Side-chain swaps in a minibinder against a gamma-glutamylcyclotransferase family protein

The target was a gamma-glutamylcyclotransferase family protein from Pseudomonadota. Its site consisted mostly of helices and loops and mixed charged, polar and hydrophobic side chains.

Target sequence: MSHLIFVYGTLKQGFRNHHINHGERLPGVFHTVAALPLYVVGPNHLPWLVNAPGQGEPVAGELYRVDDAGLARMDELEQIERPDWYRRQPLQVRGEDGRVWDCEVYFGAASRLQLDPVHLGPLPAYTQAHAALRERALAAG

Starting binder, 63 residues: MSEERRRELARLVERYEALMRLLEAGVLTPEFRRAFREVRREMREFFAEEQGDPSLADPFYLN

Co-folded model of the target and the binder:
């Protein structure tokens, strides 16, 4: 079975965890239809998209088609069983041609914002510059 | 952190990295999933104990 997954963090092409993402990338950049707040949180500087429509702005990312095995790999990486952590939920995204796609995304629990430091955000995208900050923090700790 | 605690951390990191390689290779057996979740929990507990702050429990967690 085929699934569409919007990724906005380290599963993106050129980022640390992309090698886990065995999906087929749909061409172009996608944006969330709703304004949503994207933060960088915690000691590991994790990208954290919160399901709070109307806050923040449309968030840029990539859309992937994955099979059941690919979905299970992503679910394990994102630890969807962990309390106050990522959960896979429905989302609409818009491609460069204006087409709207129904997909899923890993939203970070809003409760984490009360448990961990918030370093940055709301952001329109998680960039290589943000990933560089994460790598320095991981090396320091 | 004592030498004993450093050795414990090294064993946890080694287990985490080995399991991460299995995930990258596509291993998703129930045994693997249980082990992977366990090592992540153990690392969180280890760092919570060392720092005294549970929010700092996972500096090697590489999502």
């Amino acid at each position: 079975m085929s699934h569409l997954i919007f990724v906005y963090g380290t599963l993106k092409q050129g980022f640390r965890n992309h090698h886990i993402n065995h999906g087929e990338r749909l061409p172009g950049v996608f944006h969330t239809v709703a304004a949503l707040p994207l933060y960088v949180v915690g000691p590991n500087h994790l990208p954290w998209l919160v399901n709070a429509p109307g806050q923040g702005e449309p968030v840029a990312g990539e859309l992937y088609r994955v099979d059941d095995a690919g979905l299970a790999r992503m679910d394990e990486l994102e630890q969807i069983e962990r309390p106050d952590w990522y959960r896979r939920q429905p989302l609409q995204v818009r491609g460069e041609d204006g087409r709207v796609w129904d997909c899923e995304v890993y939203f970070g629990a809003a409760s984490r914002l009360q448990l961990d430091p918030v370093h940055l955000g709301p952001l329109p995208a998680y960039t290589q510059a943000h990933a560089a900050l994460r790598e320095r923090a991981l090396a320091a700790g | 952190m004592s030498e004993e605690r450093r050795r414990e951390l090294a064993r946890l990191v080694e287990r985490y990295e080995a399991l991460m390689r299995l995930l990258e290779a596509g291993v998703l057996t129930p045994e693997f999933r249980r082990a992977f979740r366990e090592v992540r929990r153990e690392m969180r507990e280890f760092f919570a104990e060392e720092q005294g702050d549970p929010s700092l429990a996972d500096p090697f967690y590489l999502n």

All structures and binding effects here were computed predictions, and nothing was measured experimentally.

At the start, the binder's first helix laid Met20 and Leu23 against target Ile20 and Leu77. Its second helix presented arginines to target Glu76, Gln79 and Glu81, while its third helix and tail reached target Asn44, Arg134 and Leu138. Each variant was made from, and compared with, the best design so far, called the working design.

1. Pro59→Leu, in the third helix, left the score about level. Proline had only grazed target Asn44 and Leu138, whereas leucine rested against both and against Pro43. Contacts elsewhere came and went, including a lost hydrogen bond from binder Asn63 to target Glu78, which may have offset the added packing. The swap was not kept.

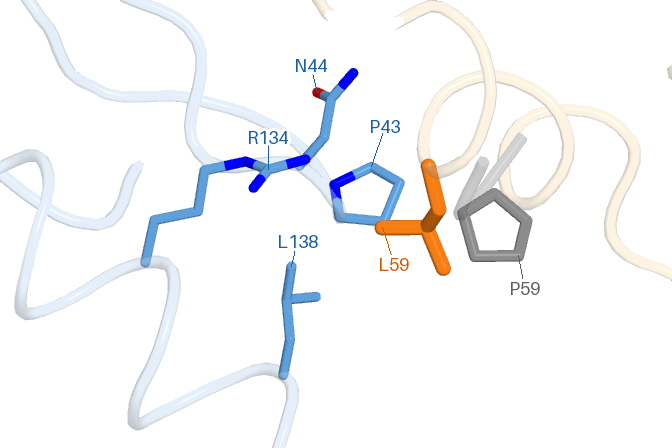
Pro59→Leu, with the old side chain gray, the new one orange, and target Pro43, Asn44, Arg134 and Leu138 blue. In every panel, a dashed line is a polar contact in that particular model; only those that persist from model to model count as bonds in the text.

2. Pro59→Leu, Phe60→Tyr and Leu62→Asn together were superior by the score. Leu59 lay against target Pro43 and Leu138 and made a backbone hydrogen bond to Arg134, while Tyr60, like the phenylalanine, made little contact. In the tail, position 62 gave up target Leu138 for backbone hydrogen bonds to Arg16 and Asn17. Since Leu59 alone had been neutral, the gain probably needed at least one of the other swaps. All three entered the working design.

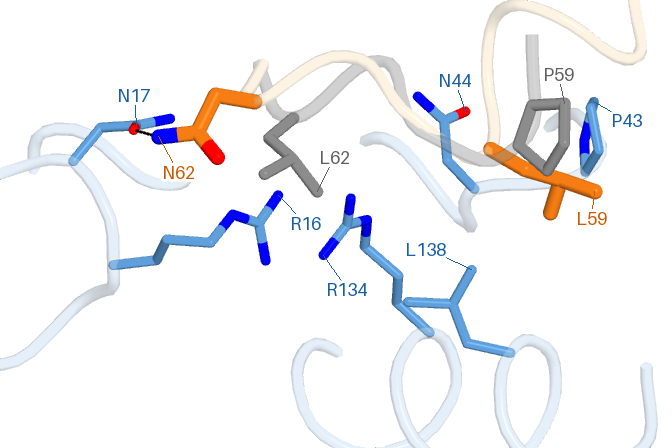
Leu62→Asn and Pro59→Leu with target Arg16, Asn17, Pro43, Asn44, Arg134 and Leu138.

3. Gln51→Phe with Asn63→His scored as inferior and was dropped. Binder Gln51, in the second helix, had no lasting target contact, but the terminal Asn63 had touched target Leu46 and hydrogen-bonded to Arg16, Asn17, Leu77 and Gln79. The variant could not be placed reliably on the target. A histidine ring may have fitted poorly where the small amide sat, though that swap was not isolated.

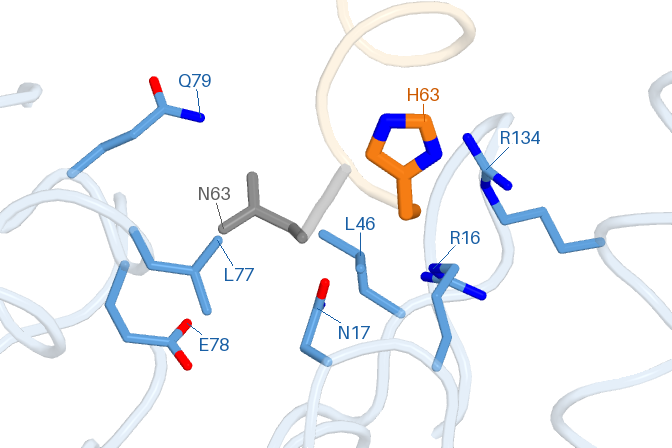
Asn63→His laid onto the earlier design's pose, near target Arg16, Asn17, Leu46, Leu77 and Gln79.

4. Phe36→Ile, in the second helix, made no real difference to the score. Both side chains only brushed target Glu76, suggesting that the aromatic ring contributed little to the interface. The working design retained Phe36.

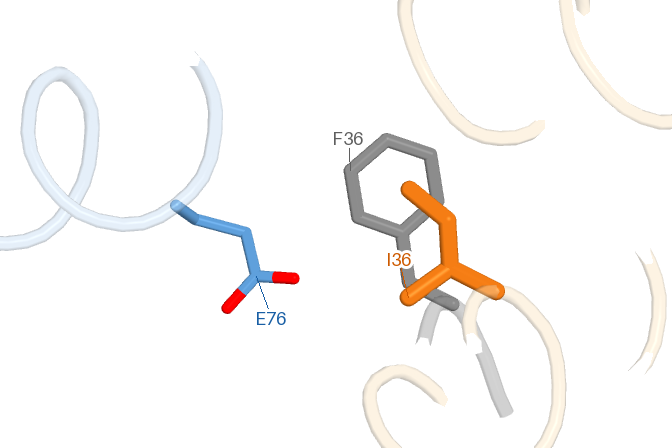
Phe36→Ile beside target Glu76.

5. The pair Glu24→Ala and Lys in place of Arg40 (Arg40→Lys) proved superior by the score. In the first helix, Glu24 had contacted target His19 and Ile20; alanine instead made a backbone hydrogen bond to His22. In the second helix, Lys40 met target Gln79 more lightly than arginine had. Binder Arg37 lost its salt bridges, but Leu59 gained packing with target Ala137, and Tyr60 with Leu138. The smaller side chains may have let the binder settle differently, and both were carried forward.

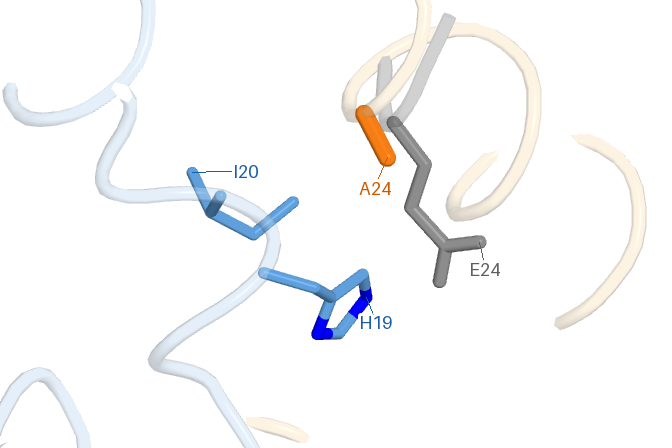
Glu24→Ala with target His19 and Ile20.

6. Lys40→Tyr plus Leu59→Tyr was far inferior by the score and was discarded. Leu59 had nestled among target Pro43, Ala137 and Leu138, whereas Lys40 had scarcely reached Gln79. No dependable bound arrangement emerged. Crowding by a bulky ring was plausible, but either tyrosine could have been responsible.

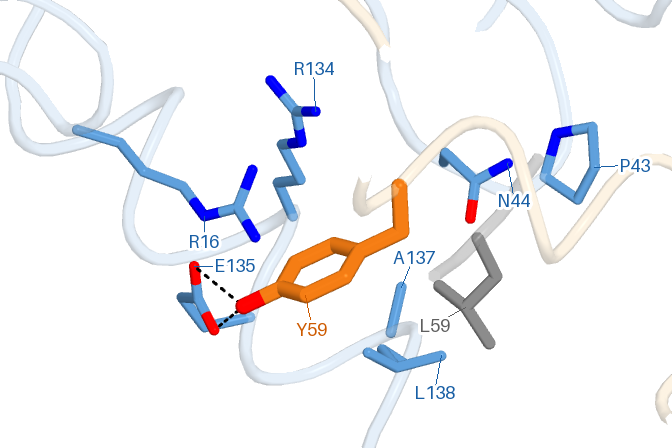
Leu59→Tyr among target residues including Pro43, Asn44, Arg134, Ala137 and Leu138.

7. With Leu23→Gln and Ser55→Tyr, the variant scored as greatly inferior. Binder Leu23 had been seated against target Ile20, Arg73, Glu76 and Leu77, while Ser55, in the third helix, had skimmed Pro43. The new binding geometry was uncertain. A polar amide probably suited the leucine's partly hydrophobic patch badly, although the tyrosine's bulk could also have interfered. Neither swap stayed.

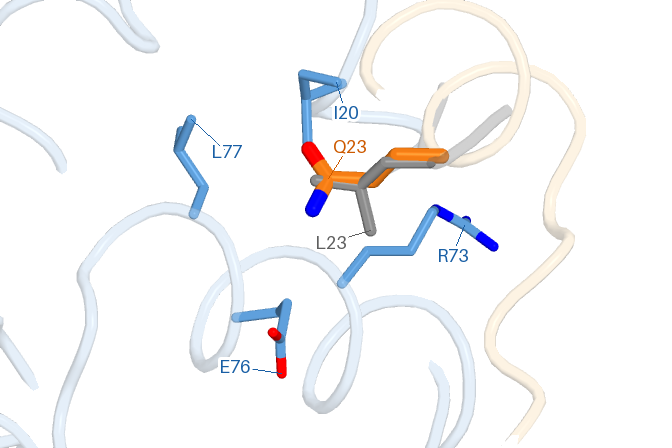
Leu23→Gln laid onto the earlier design's pose, with target Ile20, Arg73, Glu76 and Leu77.

8. Tyr60→Val alone was far inferior by the score. The tyrosine had leaned on target Leu138, and the valine variant gave no trustworthy placement. Valine is shorter, branches near the backbone and favors helices less, so it may have lost that packing or unsettled the third helix. Tyr60 remained.

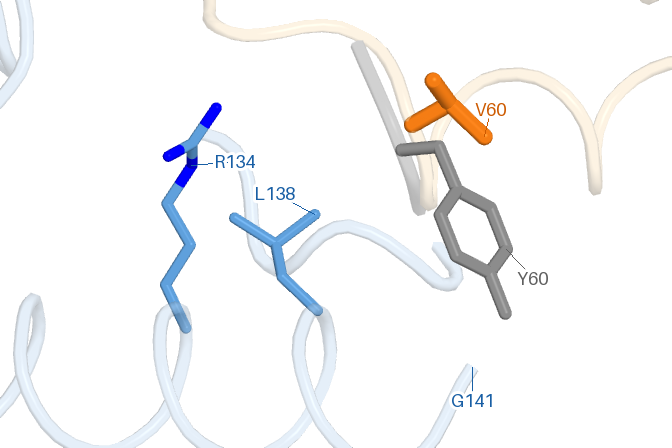
Tyr60→Val with target Arg134, Leu138 and Gly141.

9. Combining Met20→Arg, Leu59→Gln and Asn63→Gln gave a markedly inferior score. Arg20 replaced methionine's faint contacts with a hydrogen bond to target Asn17, but Gln59 lost the packing with Pro43 and Ala137. Gln63 retained the backbone bond to target Thr10 while losing bonds to Leu77, Glu78, Gln79 and Trp85. One extra methylene may have misplaced the amide, though the cost could not be divided among the swaps. All were dropped.

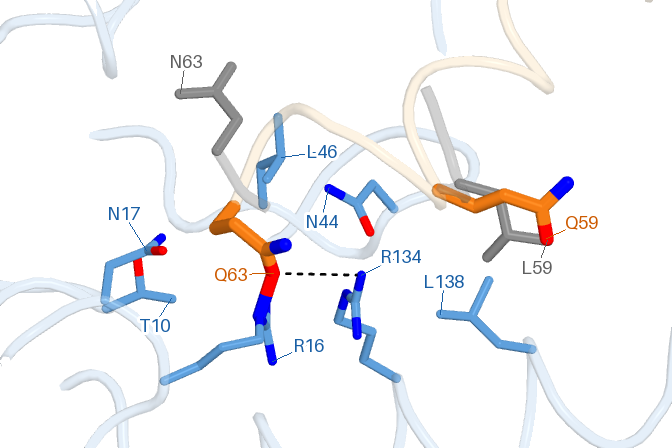
Asn63→Gln and Leu59→Gln with target Thr10, Arg16, Asn17, Asn44, Leu46, Arg134 and Leu138.

10. Asp58→Glu, in the third helix, was superior by the score and joined the working design. Glutamate preserved the backbone hydrogen bond to target Asn44 and the salt bridge with Arg82, and added packing against Pro43. Its extra methylene apparently supplied nonpolar contact while keeping the charge within reach of its partner.

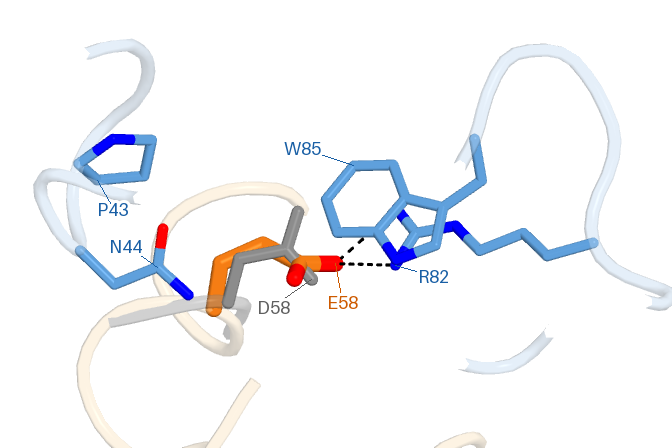
Asp58→Glu with target Pro43, Asn44, Arg82 and Trp85.

11. The variant carrying Ala24→Ser, Leu28→Arg and Phe32→Val came out far inferior by the score and was set aside. Binder Leu28, in the loop after the first helix, had covered target Ala72 and Glu76. Ala24 had made a backbone bond to target His22, and Phe32 had hardly met Glu76. Without a reliable model of the complex, the cause stayed open: arginine may have spoiled the loop's packing, or valine may have weakened the binder's own fold.

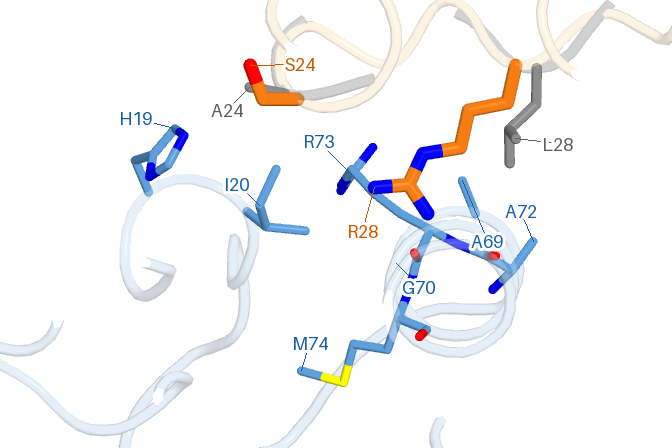
Leu28→Arg and Ala24→Ser laid onto the earlier design's pose, near target His19, Ile20, Ala72 and Arg73.

12. Arg33→Lys, in the second helix, scored as much inferior. Arginine had formed salt bridges with both target Glu76 and Glu81, whereas lysine only just reached Glu76. The broad guanidinium group seemed able to span two carboxylates in a way that a single amine could not. Arg33 stayed.

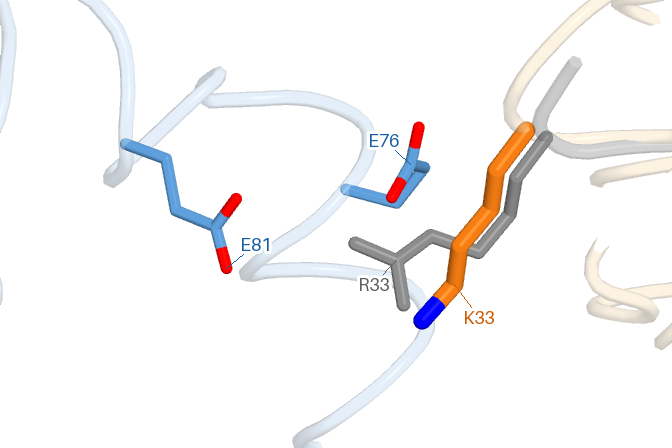
Arg33→Lys with target Glu76 and Glu81.

13. Glu3→Pro with Lys40→Arg was inferior by a wide margin on the score and was not adopted. Position 3 had no persistent target contact in either form. Arg40 gained hydrogen bonds to the backbone of target Glu76 and Leu77 and packed against Gln79, yet binder Leu59 lost target Ala137, and Tyr60 lost Leu138. Arginine may have shifted the binder away from that patch, or proline may have disturbed the first helix.

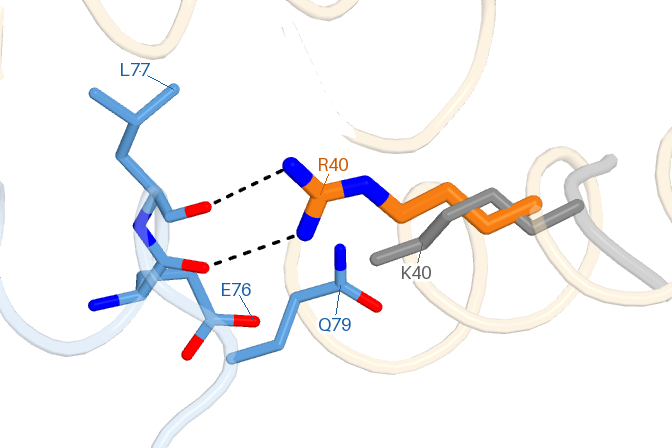
Lys40→Arg with target Glu76, Leu77 and Gln79.

14. Phe36→Leu and Tyr61→Ile yielded a superior score, and both were kept. Leu36 sat against target Glu76 as phenylalanine had. In the tail, Ile61 lost tyrosine's backbone hydrogen bond to target Arg134 and only grazed Asn44 and Gln79. However, binder Asn63 gained backbone bonds to target Thr10, Arg16 and Asn17, so the benefit may have come indirectly from a better-seated tail.

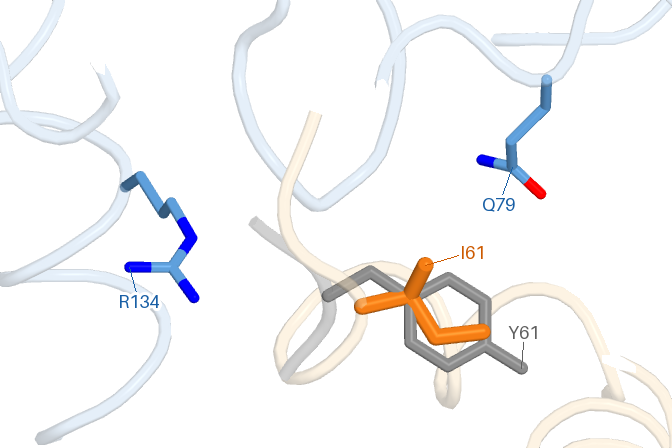
Tyr61→Ile with target Gln79 and Arg134.

15. Arg33→Lys, made on this newer working design, was about even by the score and was not kept. Lysine again lost the salt bridges to target Glu76 and Glu81, so the local contacts did not explain the contrast with variant 12. Perhaps the reseated tail made those bridges less necessary.

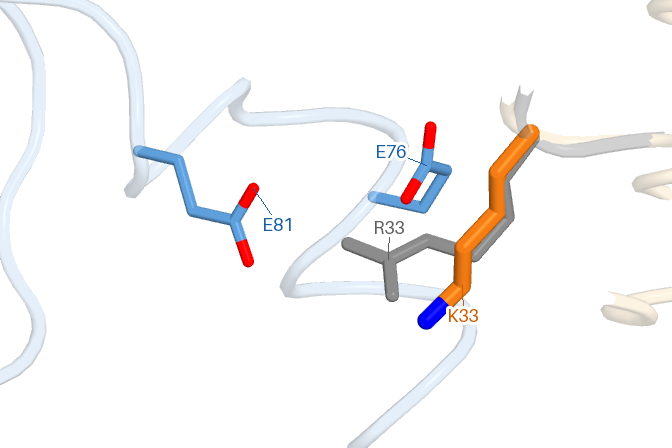
Arg33→Lys beside target Glu76 and Glu81.

16. Glu58→Ala together with Leu59→Met was far inferior by the score and was rejected. Methionine reproduced leucine's contacts. Alanine held the backbone bond to target Asn44 but lost the Arg82 salt bridge and the packing with Pro43 and Asn44. That made position 58 the likelier cause, although neither swap was tried alone.

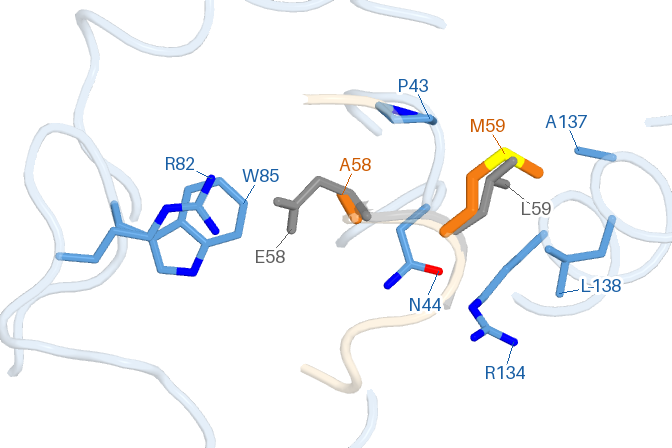
Leu59→Met and Glu58→Ala with target Pro43, Asn44, Arg82, Trp85, Arg134, Ala137 and Leu138.

The best design was variant 14, which was far superior to the start by the score and had a confidently predicted interface. It carried Glu24→Ala, Phe36→Leu, Arg40→Lys, Asp58→Glu, Pro59→Leu, Phe60→Tyr, Tyr61→Ile and Leu62→Asn.

Final sequence: MSEERRRELARLVERYEALMRLLAAGVLTPEFRRALREVKREMREFFAEEQGDPSLAELYINN

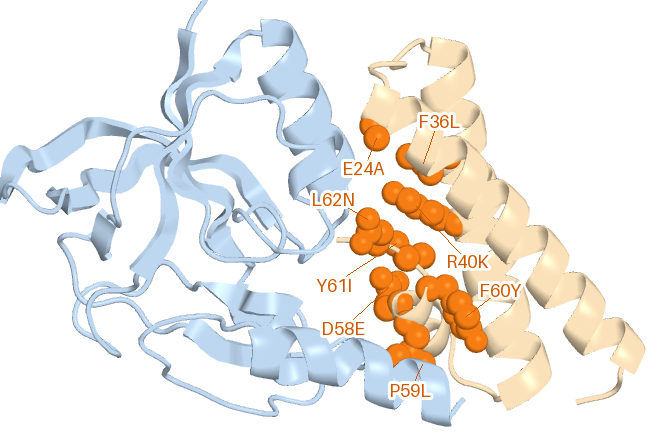
The whole final complex, with the target pale blue, the binder pale orange and side chains that differ from the start as orange spheres.

Against this target, the predictions favored a closely fitted third helix and tail. That meant a long acidic side chain at binder position 58 for target Arg82 and Pro43, leucine at 59 for the Pro43, Ala137 and Leu138 patch, and an aromatic ring at 60 beside Leu138. Small amides at binder positions 62 and 63 supplied hydrogen bonds to the target's polar residues.

Across the rest of the interface, the favored design had leucines at 23, 28 and 36 around target Glu76, with alanine at 24 and lysine at 40. Arginine was the safer choice at 33, although its advantage depended on the surrounding sequence. The predictions argued directly against valine at 60. Less certainly, because these came alongside other swaps, they argued against polar residues at 23 or 28, alanine at 58, tyrosine or glutamine at 59, and larger side chains at 63.